The binder, a nanobody, covered a patch of an IS200/IS605 family transposase formed by one face of a helix, a neighboring strand and nearby loops.

Target sequence: MELRQSDKFYHTDRSIVYSCQYHVVFCPKYRRKVLSEAVAVRLKELVLSKQADYGYLLIEMAVLPDHVHLLLDVDPRVGVNGVVGKIKAFTSHELRNEFPWLKQRLPTLWTRSKFIASVGAVTLAVIQQYIEDQKGV

Starting nanobody: EVQLVESGGGLVQAGGSLRLSCAASGFTLSDSVMYWYRQAPGKQRVVVASISTRGITNYSNSVKGRFTISRDNAKNTVYLQMNSLKPEDTAVYYCARYNLRSARSKPHWGQGTQVTVSS

Predicted complex (target, then binder):
């Protein structure tokens, strides 16, 4: 069950079979606790809305006040770093327009960096250290 | 207990129509974003259509203009009307629910219903 993955596997126009799953973590600027209930609901809707456009399948998502954790299966032809960059840019743009107080409190919604690790290559402790390191950044 | 049960699949000739149903229990449909996904043999499960809590619909480019997602909150059921079916629409179709109110959102999946479009 573990190897899992969602087992499927494959892509649209070539004979490739894949399951390329990644833990992705990113944080609000300064790791401020700005992902309140209303913001978190919209963030989740926005991430869900771009699956087809950006070439990922959202397996699971956790939004806490000070960080976002996504489990994504990504088409290997599009590159996970680029996909995450698009997600961050899109959500920052939409959320700052919908919640103007975010513009007033933060110079940007997200810190510049992001954490990406393939499934099976990372521990919870590594992810928690990354989140902690985003404090004040 | 959250349950999603898809029905309405079957064999149809190209150009035909089918209407899929996803009967939901264990949650109120109006409080969730609902999706239809499909998975063709040997391929990854992909988004087909979605309907937001406010009724806003979205479609993949491959089905726009041919498929319509809708819901009936009184029956707690989501539908996918599929028109002008093509052989490439052959897949298992899954209904999925995302609970936007929890900190952790993992989809609940139905068991799927097979749609086969013959030429």
């Amino acid at each position: 069950m573990e190897l899992r993955q969602s087992d499927k596997f494959y892509h649209t126009d070539r004979s490739i079979v894949y399951s390329c799953q990644y833990h992705v973590v990113f944080c609000p600027k300064y790791r401020r606790k700005v992902l309140s209930e209303a913001v978190a609901v919209r963030l989740k809707e926005l991430v869900l809305s771009k699956q087809a456009d950006y070439g990922y399948l959202l397996i699971e998502m956790a939004v806490l006040p000070d960080h976002v954790h996504l489990l994504l299966d990504v088409d290997p032809r599009v590159g996970v770093n680029g996909v995450v960059g698009k997600i961050k840019a899109f959500t920052s743009h939409e959320l700052r327009n919908e919640f103007p107080w975010l513009k007033q409190r933060l110079p940007t919604l997200w810190t510049r960096s992001k954490f990406i690790a393939s499934v099976g290559a990372v521990t919870l402790a590594v992810i928690q250290q990354y989140i902690e390191d985003q404090k004040g950044v | 207990e959250v349950q999603l049960v898809e029905s309405g699949g079957g064999l149809v000739q190209a150009g035909g129509s089918l209407r899929l149903s996803c009967a939901a229990s264990g949650f109120t449909l109006s409080d969730s974003v609902m999706y239809w996904y499909r998975q063709a043999p040997g391929k990854q499960r992909v988004v087909v259509a979605s309907i937001s809590t406010r009724g806003i619909t979205n479609y993949s480019n491959s089905v726009k203009g041919r498929f319509t997602i809708s819901r009936d909150n009184a029956k707690n059921t989501v539908y996918l009307q599929m028109n002008s079916l093509k052989p490439e629409d052959t897949a298992v179709y899954y209904c999925a629910r995302y609970n936007l109110r929890s900190a952790r959102s993992k989809p609940h999946w139905g068991q799927g219903t097979q749609v086969t479009v013959s030429s």

All structures and outcomes here were computed predictions, and none was tested by experiment. Residues are numbered sequentially along each chain, not by an antibody scheme.

Initially, the binder's third antigen-binding loop (CDR3) lay against target V41, K44, E45 and L48 on the helix, and paired backbone to backbone with target M61 and V63 on the strand. Each step altered the reference, meaning the best design so far, and was compared with it.

## Step 1: V33K/R101N

V33K/R101N ranked lower than the starting design, which remained the reference. Binder V33 in CDR1 and R101 in CDR3 had only grazed target E45 and K44, respectively. The variant could not be placed reliably, and such marginal contacts did not explain the decline.

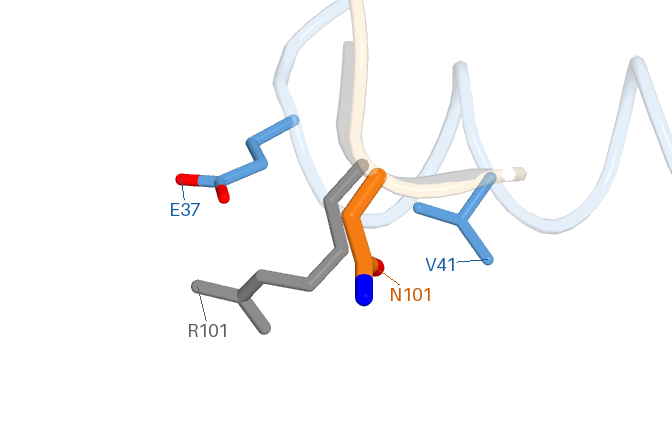
R101N is shown with target E37 and V41, with the old side chain in gray, the new one in orange and target residues in blue. In every panel, a dashed line is a polar contact in that particular model; the text counts only contacts that most of the models share.

## Step 2: R104M/S105W

The CDR3 pair R104M/S105W scored below the reference. Binder R104 had formed a salt bridge with target E60, while S105 had hydrogen-bonded to target K44 and the M61 backbone. The variant's placement was uncertain. Either the lost charge or the bulk of tryptophan could have disturbed the strand pairing.

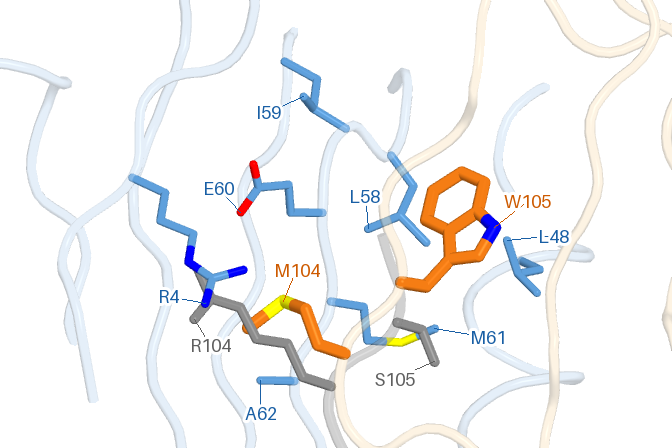
R104M/S105W is shown with target residues including E60, M61 and A62.

## Step 3: L100V/P107S

L100V/P107S ranked higher and became the reference. Binder V100 kept leucine's contacts with target K44 but not its packing against V41 and E45. Where proline had merely brushed target I59, binder S107 hydrogen-bonded to the backbones of L58 and I59. Serine has the backbone NH that proline lacks, plus a hydroxyl, so it plausibly extended the strand pairing, although neither change was tested alone. The binder also shifted, bringing its V33 against target L48 and its Q44 against target D75.

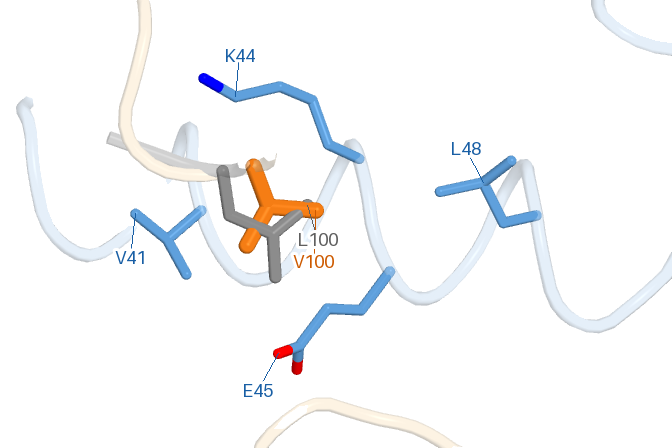
L100V is shown with target V41, K44, E45 and L48.

## Step 4: V33S/R54E

With V33S/R54E, the design scored far below the reference and had no dependable placement. Binder V33 had rested on target E45 and L48, and R54 in CDR2 had formed a salt bridge with E45, despite lying near target R42. Serine offers less nonpolar surface, and glutamate may have repelled E45.

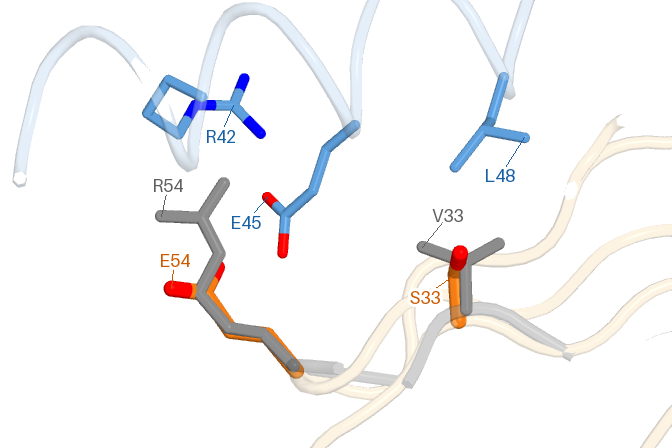
V33S/R54E is overlaid on the earlier design's pose, with target R42, E45 and L48.

## Step 5: S105V

S105V ranked lower. Valine kept the backbone bond to target M61 and added packing against K44. Other contacts appeared, but the binder's framework lost those with target H11, T12 and D75, suggesting that the branched side chain forced an unfavorable adjustment.

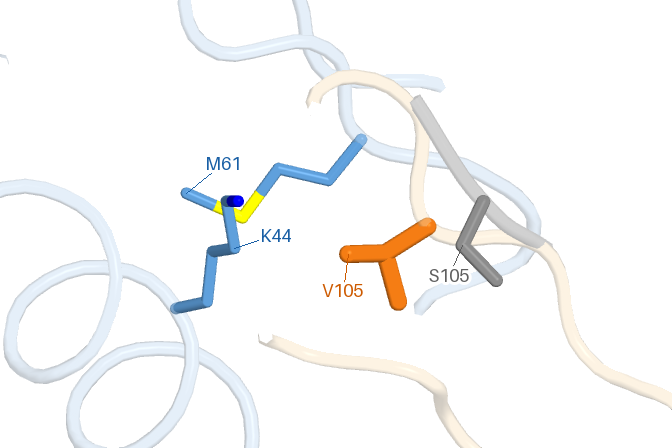
S105V is shown with target K44 and M61.

## Step 6: S105N

S105N scored below the reference. Asparagine made the same backbone bond to target M61 as serine, so the contacts left the difference unexplained.

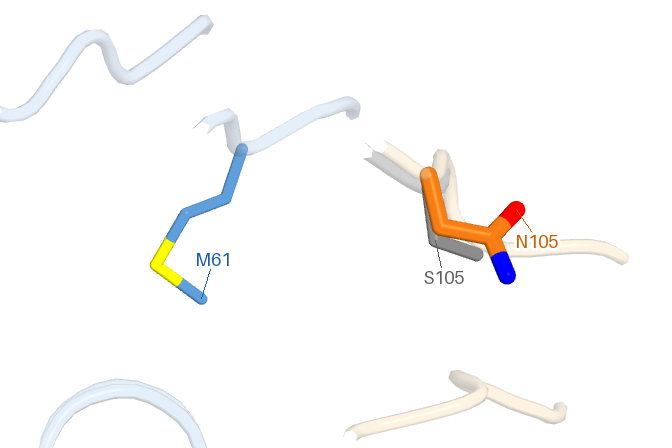
S105N is shown with target M61.

## Step 7: N58L

The CDR2 change N58L ranked lower. Both side chains lay against target S49, a small polar residue that may have suited asparagine better. Elsewhere, binder Q39 lost its hydrogen bond to target H11.

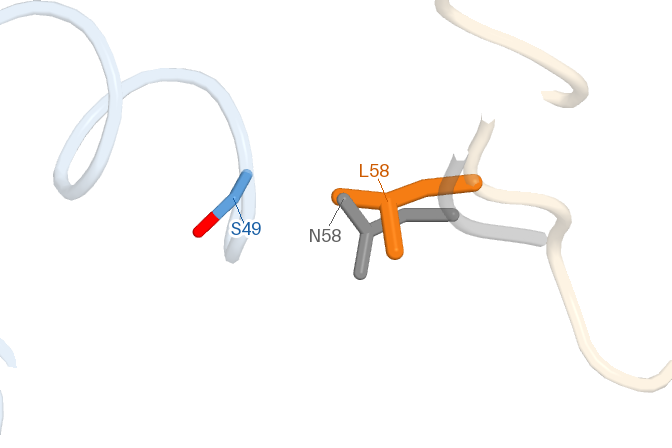
N58L is shown with target S49.

## Step 8: V100R/R104K

V100R/R104K ranked far lower, and its position on the target was unresolved. Binder V100 had sat against target K44, where an arginine could meet both crowding and a like charge. Binder R104 had paired with target E60 and touched A62; lysine preserved the charge but perhaps not the geometry.

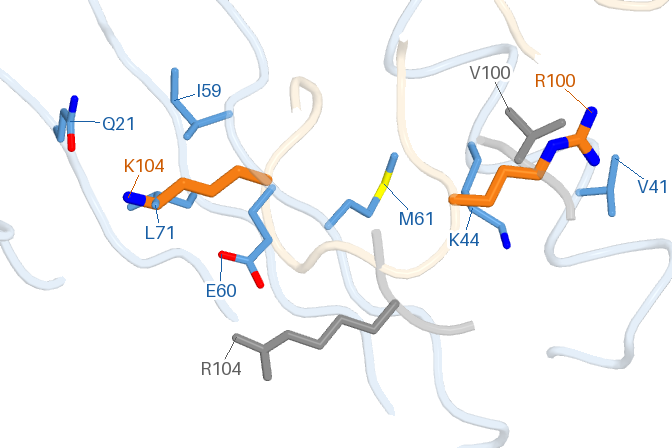
V100R/R104K is overlaid on the earlier design's pose, with target residues including V41, K44 and E60.

## Step 9: S107L

S107L scored far below the reference. Serine had bonded to the backbones of target L58 and I59, whereas the leucine variant gave no trustworthy complex. This single change suggested that a small polar side chain fitted beside the strand much better than a bulky nonpolar one.

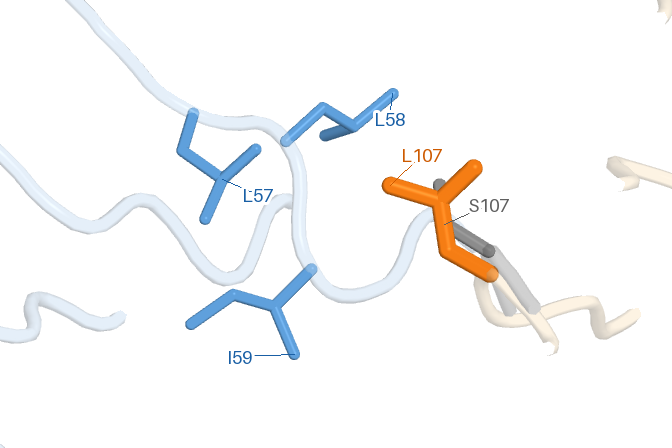
S107L is shown with target L57, L58 and I59.

## Step 10: V100E/S105Y

The V100E/S105Y variant ranked far lower and could not be positioned with confidence. Binder V100 had contacted target K44, and S105 the backbone of target M61. Glutamate might have paired with K44 but would also have approached target E45, while tyrosine may have crowded the strand.

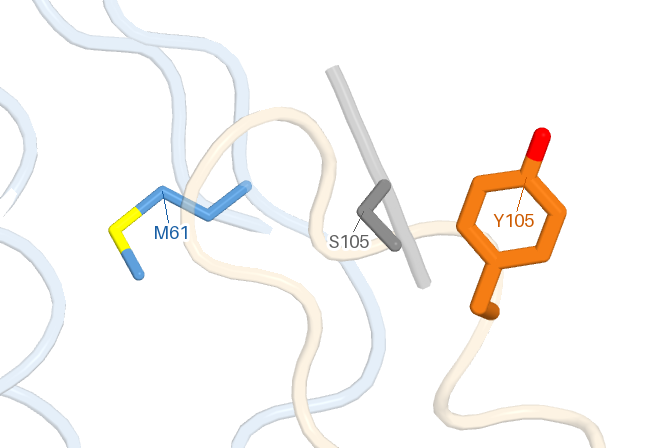
S105Y is overlaid on the earlier design's pose, with target M61.

## Step 11: K106R

K106R scored above the reference and was carried forward. Lysine had simply rested against target E60; arginine kept that contact and added a salt bridge, probably because its broad guanidinium group reached the carboxylate more readily. Binder Q44 also gained a hydrogen bond to target D73, while binder Q39 lost its bond to target H11.

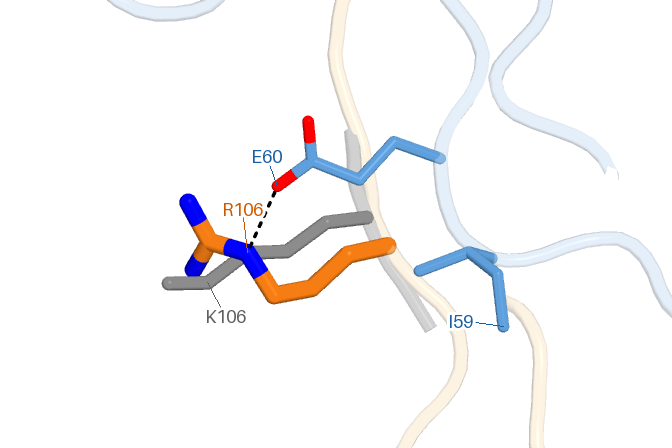
K106R is shown with target I59 and E60.

## Step 12: R104G/S105R

R104G/S105R ranked far lower than the new reference. Binder R104 had leaned on target A62 and S105 had paired with target M61, but the variant had no reliable arrangement. Glycine may have loosened the loop, or arginine may have been too large for position 105.

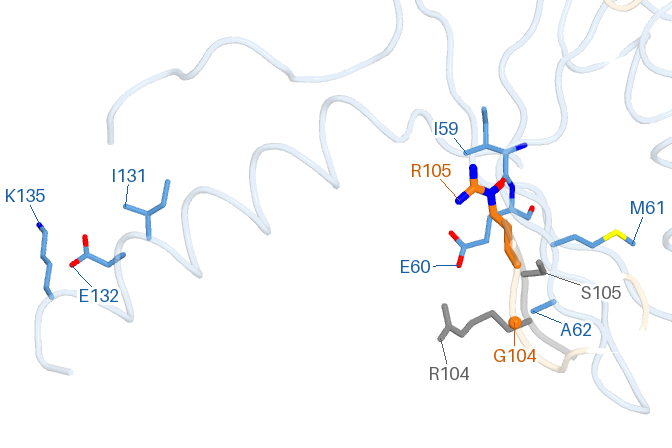
R104G/S105R is shown with target residues including E60, M61 and A62.

## Step 13: Y35T

Y35T, in CDR1, ranked about level with the reference and was not retained. Tyrosine had touched target Q51 and L57 and bonded to the L58 backbone, whereas threonine made no lasting contact. Framework contacts with target D73 and D75 also disappeared, while binder V100 gained packing against target V41. The ring therefore seemed dispensable.

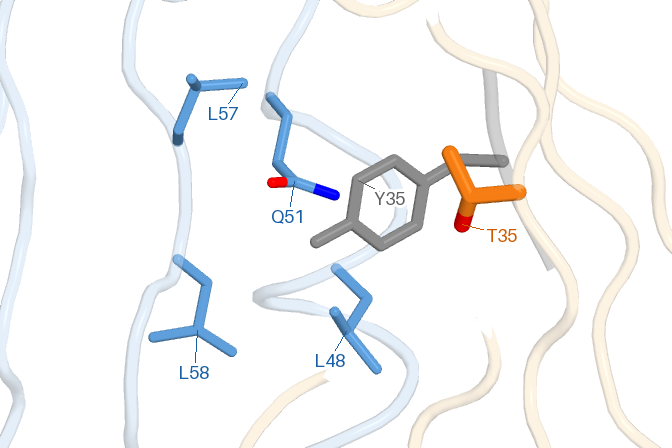
Y35T is shown with target L48, Q51, L57 and L58.

## Step 14: Y98L/S107W

Y98L/S107W scored far below the reference, with no well-defined placement. Binder Y98 had covered target L48, L58 and M61 and bonded to the M61 backbone, and leucine may have filled that space poorly. Tryptophan removed the hydroxyl beside target L58 and added bulk at binder position 107, which, given step 9, might alone have sufficed.

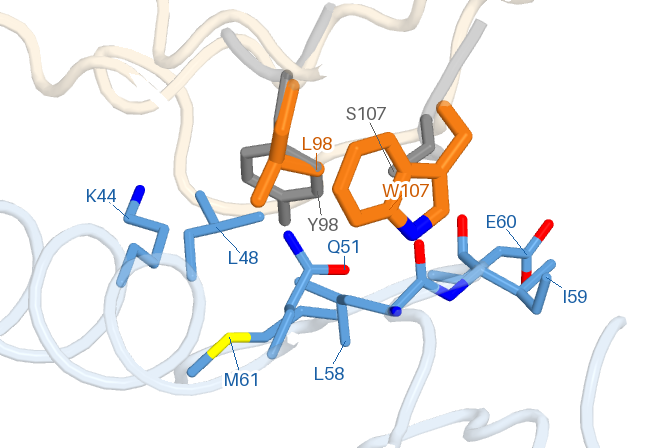
Y98L/S107W is overlaid on the earlier design's pose, with target residues including L48, L58, I59 and M61.

## Step 15: Y35N/R104D

Y35N/R104D ranked far lower. Binder N35 lost tyrosine's contacts, only skimming target L48 and Q51. In place of arginine's packing against target A62, binder D104 formed a salt bridge with target R4 but sat near the like-charged E60. Since Y35T had been tolerated, this repulsion was the likelier cause, though it was not isolated.

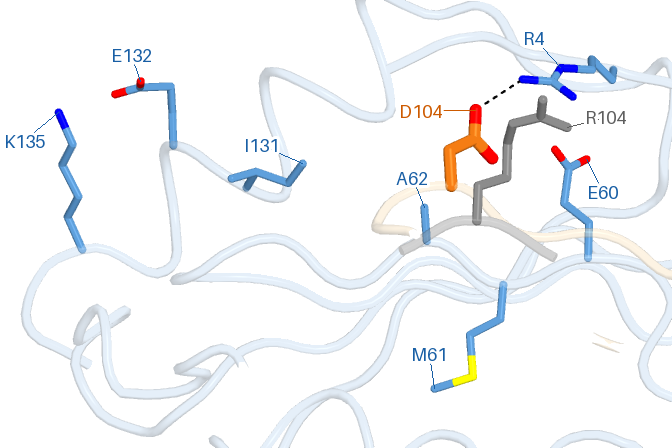
R104D is shown with target residues including R4, E60 and A62.

## Step 16: Y98F/S102E

Y98F/S102E ranked higher, and both changes entered the reference. Binder F98 gave up the hydrogen bond to target M61 but packed against E60 as well as L48, L58 and M61. Binder E102 kept serine's backbone bond to target K44, while binder R106 lost its salt bridge. The largely nonpolar site may have preferred phenylalanine, but the gain could not be assigned to either change.

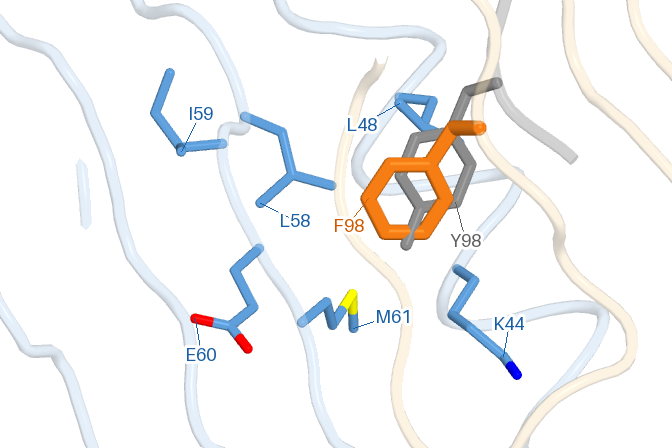
Y98F is shown with target residues including L48, L58, E60 and M61.

## Step 17: S107M

S107M scored below the reference. Methionine preserved the backbone pairing with target I59 but lost the hydrogen bond to the L58 backbone. Contacts elsewhere also rearranged, yet the result again pointed to a role for serine's hydroxyl.

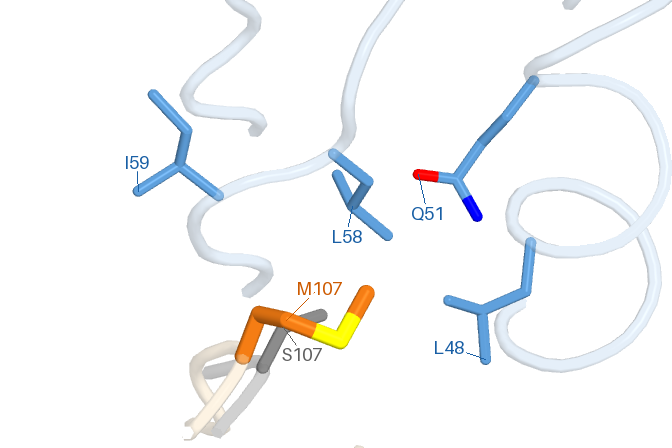
S107M is shown with target L48, Q51, L58 and I59.

## Step 18: N58T/R104L

N58T/R104L ranked lower and was set aside. Binder T58 touched target S49 as asparagine had. Binder L104 lost arginine's salt bridge to target E60 and scarcely reached M61 and A62. That loss was a plausible cause, even though binder R106 regained its own bridge to E60, but threonine may also have contributed.

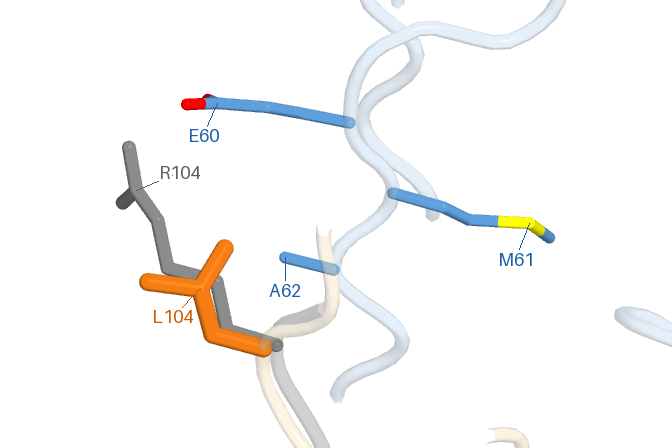
R104L is shown with target E60, M61 and A62.

## The resulting design

The best design came from step 16. It carried Y98F/L100V/S102E/K106R/P107S, ranked far higher than the start and had a confidently predicted interface.

Final nanobody: EVQLVESGGGLVQAGGSLRLSCAASGFTLSDSVMYWYRQAPGKQRVVVASISTRGITNYSNSVKGRFTISRDNAKNTVYLQMNSLKPEDTAVYYCARFNVREARSRSHWGQGTQVTVSS

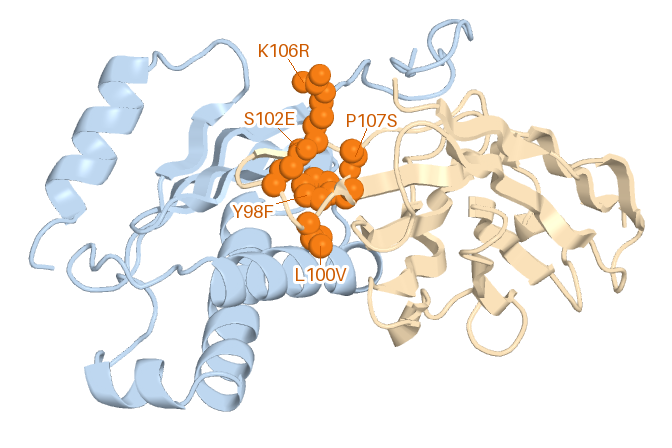
The whole final complex is shown with the target in pale blue, the binder in pale orange and side chains differing from the start as orange spheres.

The predictions favored a CDR3 that ran along the target strand, with binder positions 103, 105 and 107 paired to the backbones of target V63, M61 and I59. Serine was preferred at 105 and 107, and every variant placing a larger residue at either ranked lower. Against the target helix and adjoining nonpolar surface, the favored binder had an aromatic ring at 98 and compact valines at 33 and 100, although these were only varied alongside other changes.

Near target E60, the predictions favored arginine at binder position 106 and, on evidence from paired changes, at 104. Asparagine was preferred at binder position 58, while 35 did not need its ring. The features to avoid were bulk along the paired strand and, less certainly, a charge of either sign at binder position 100 or acidic residues at 54 and 104, facing target E45 and E60.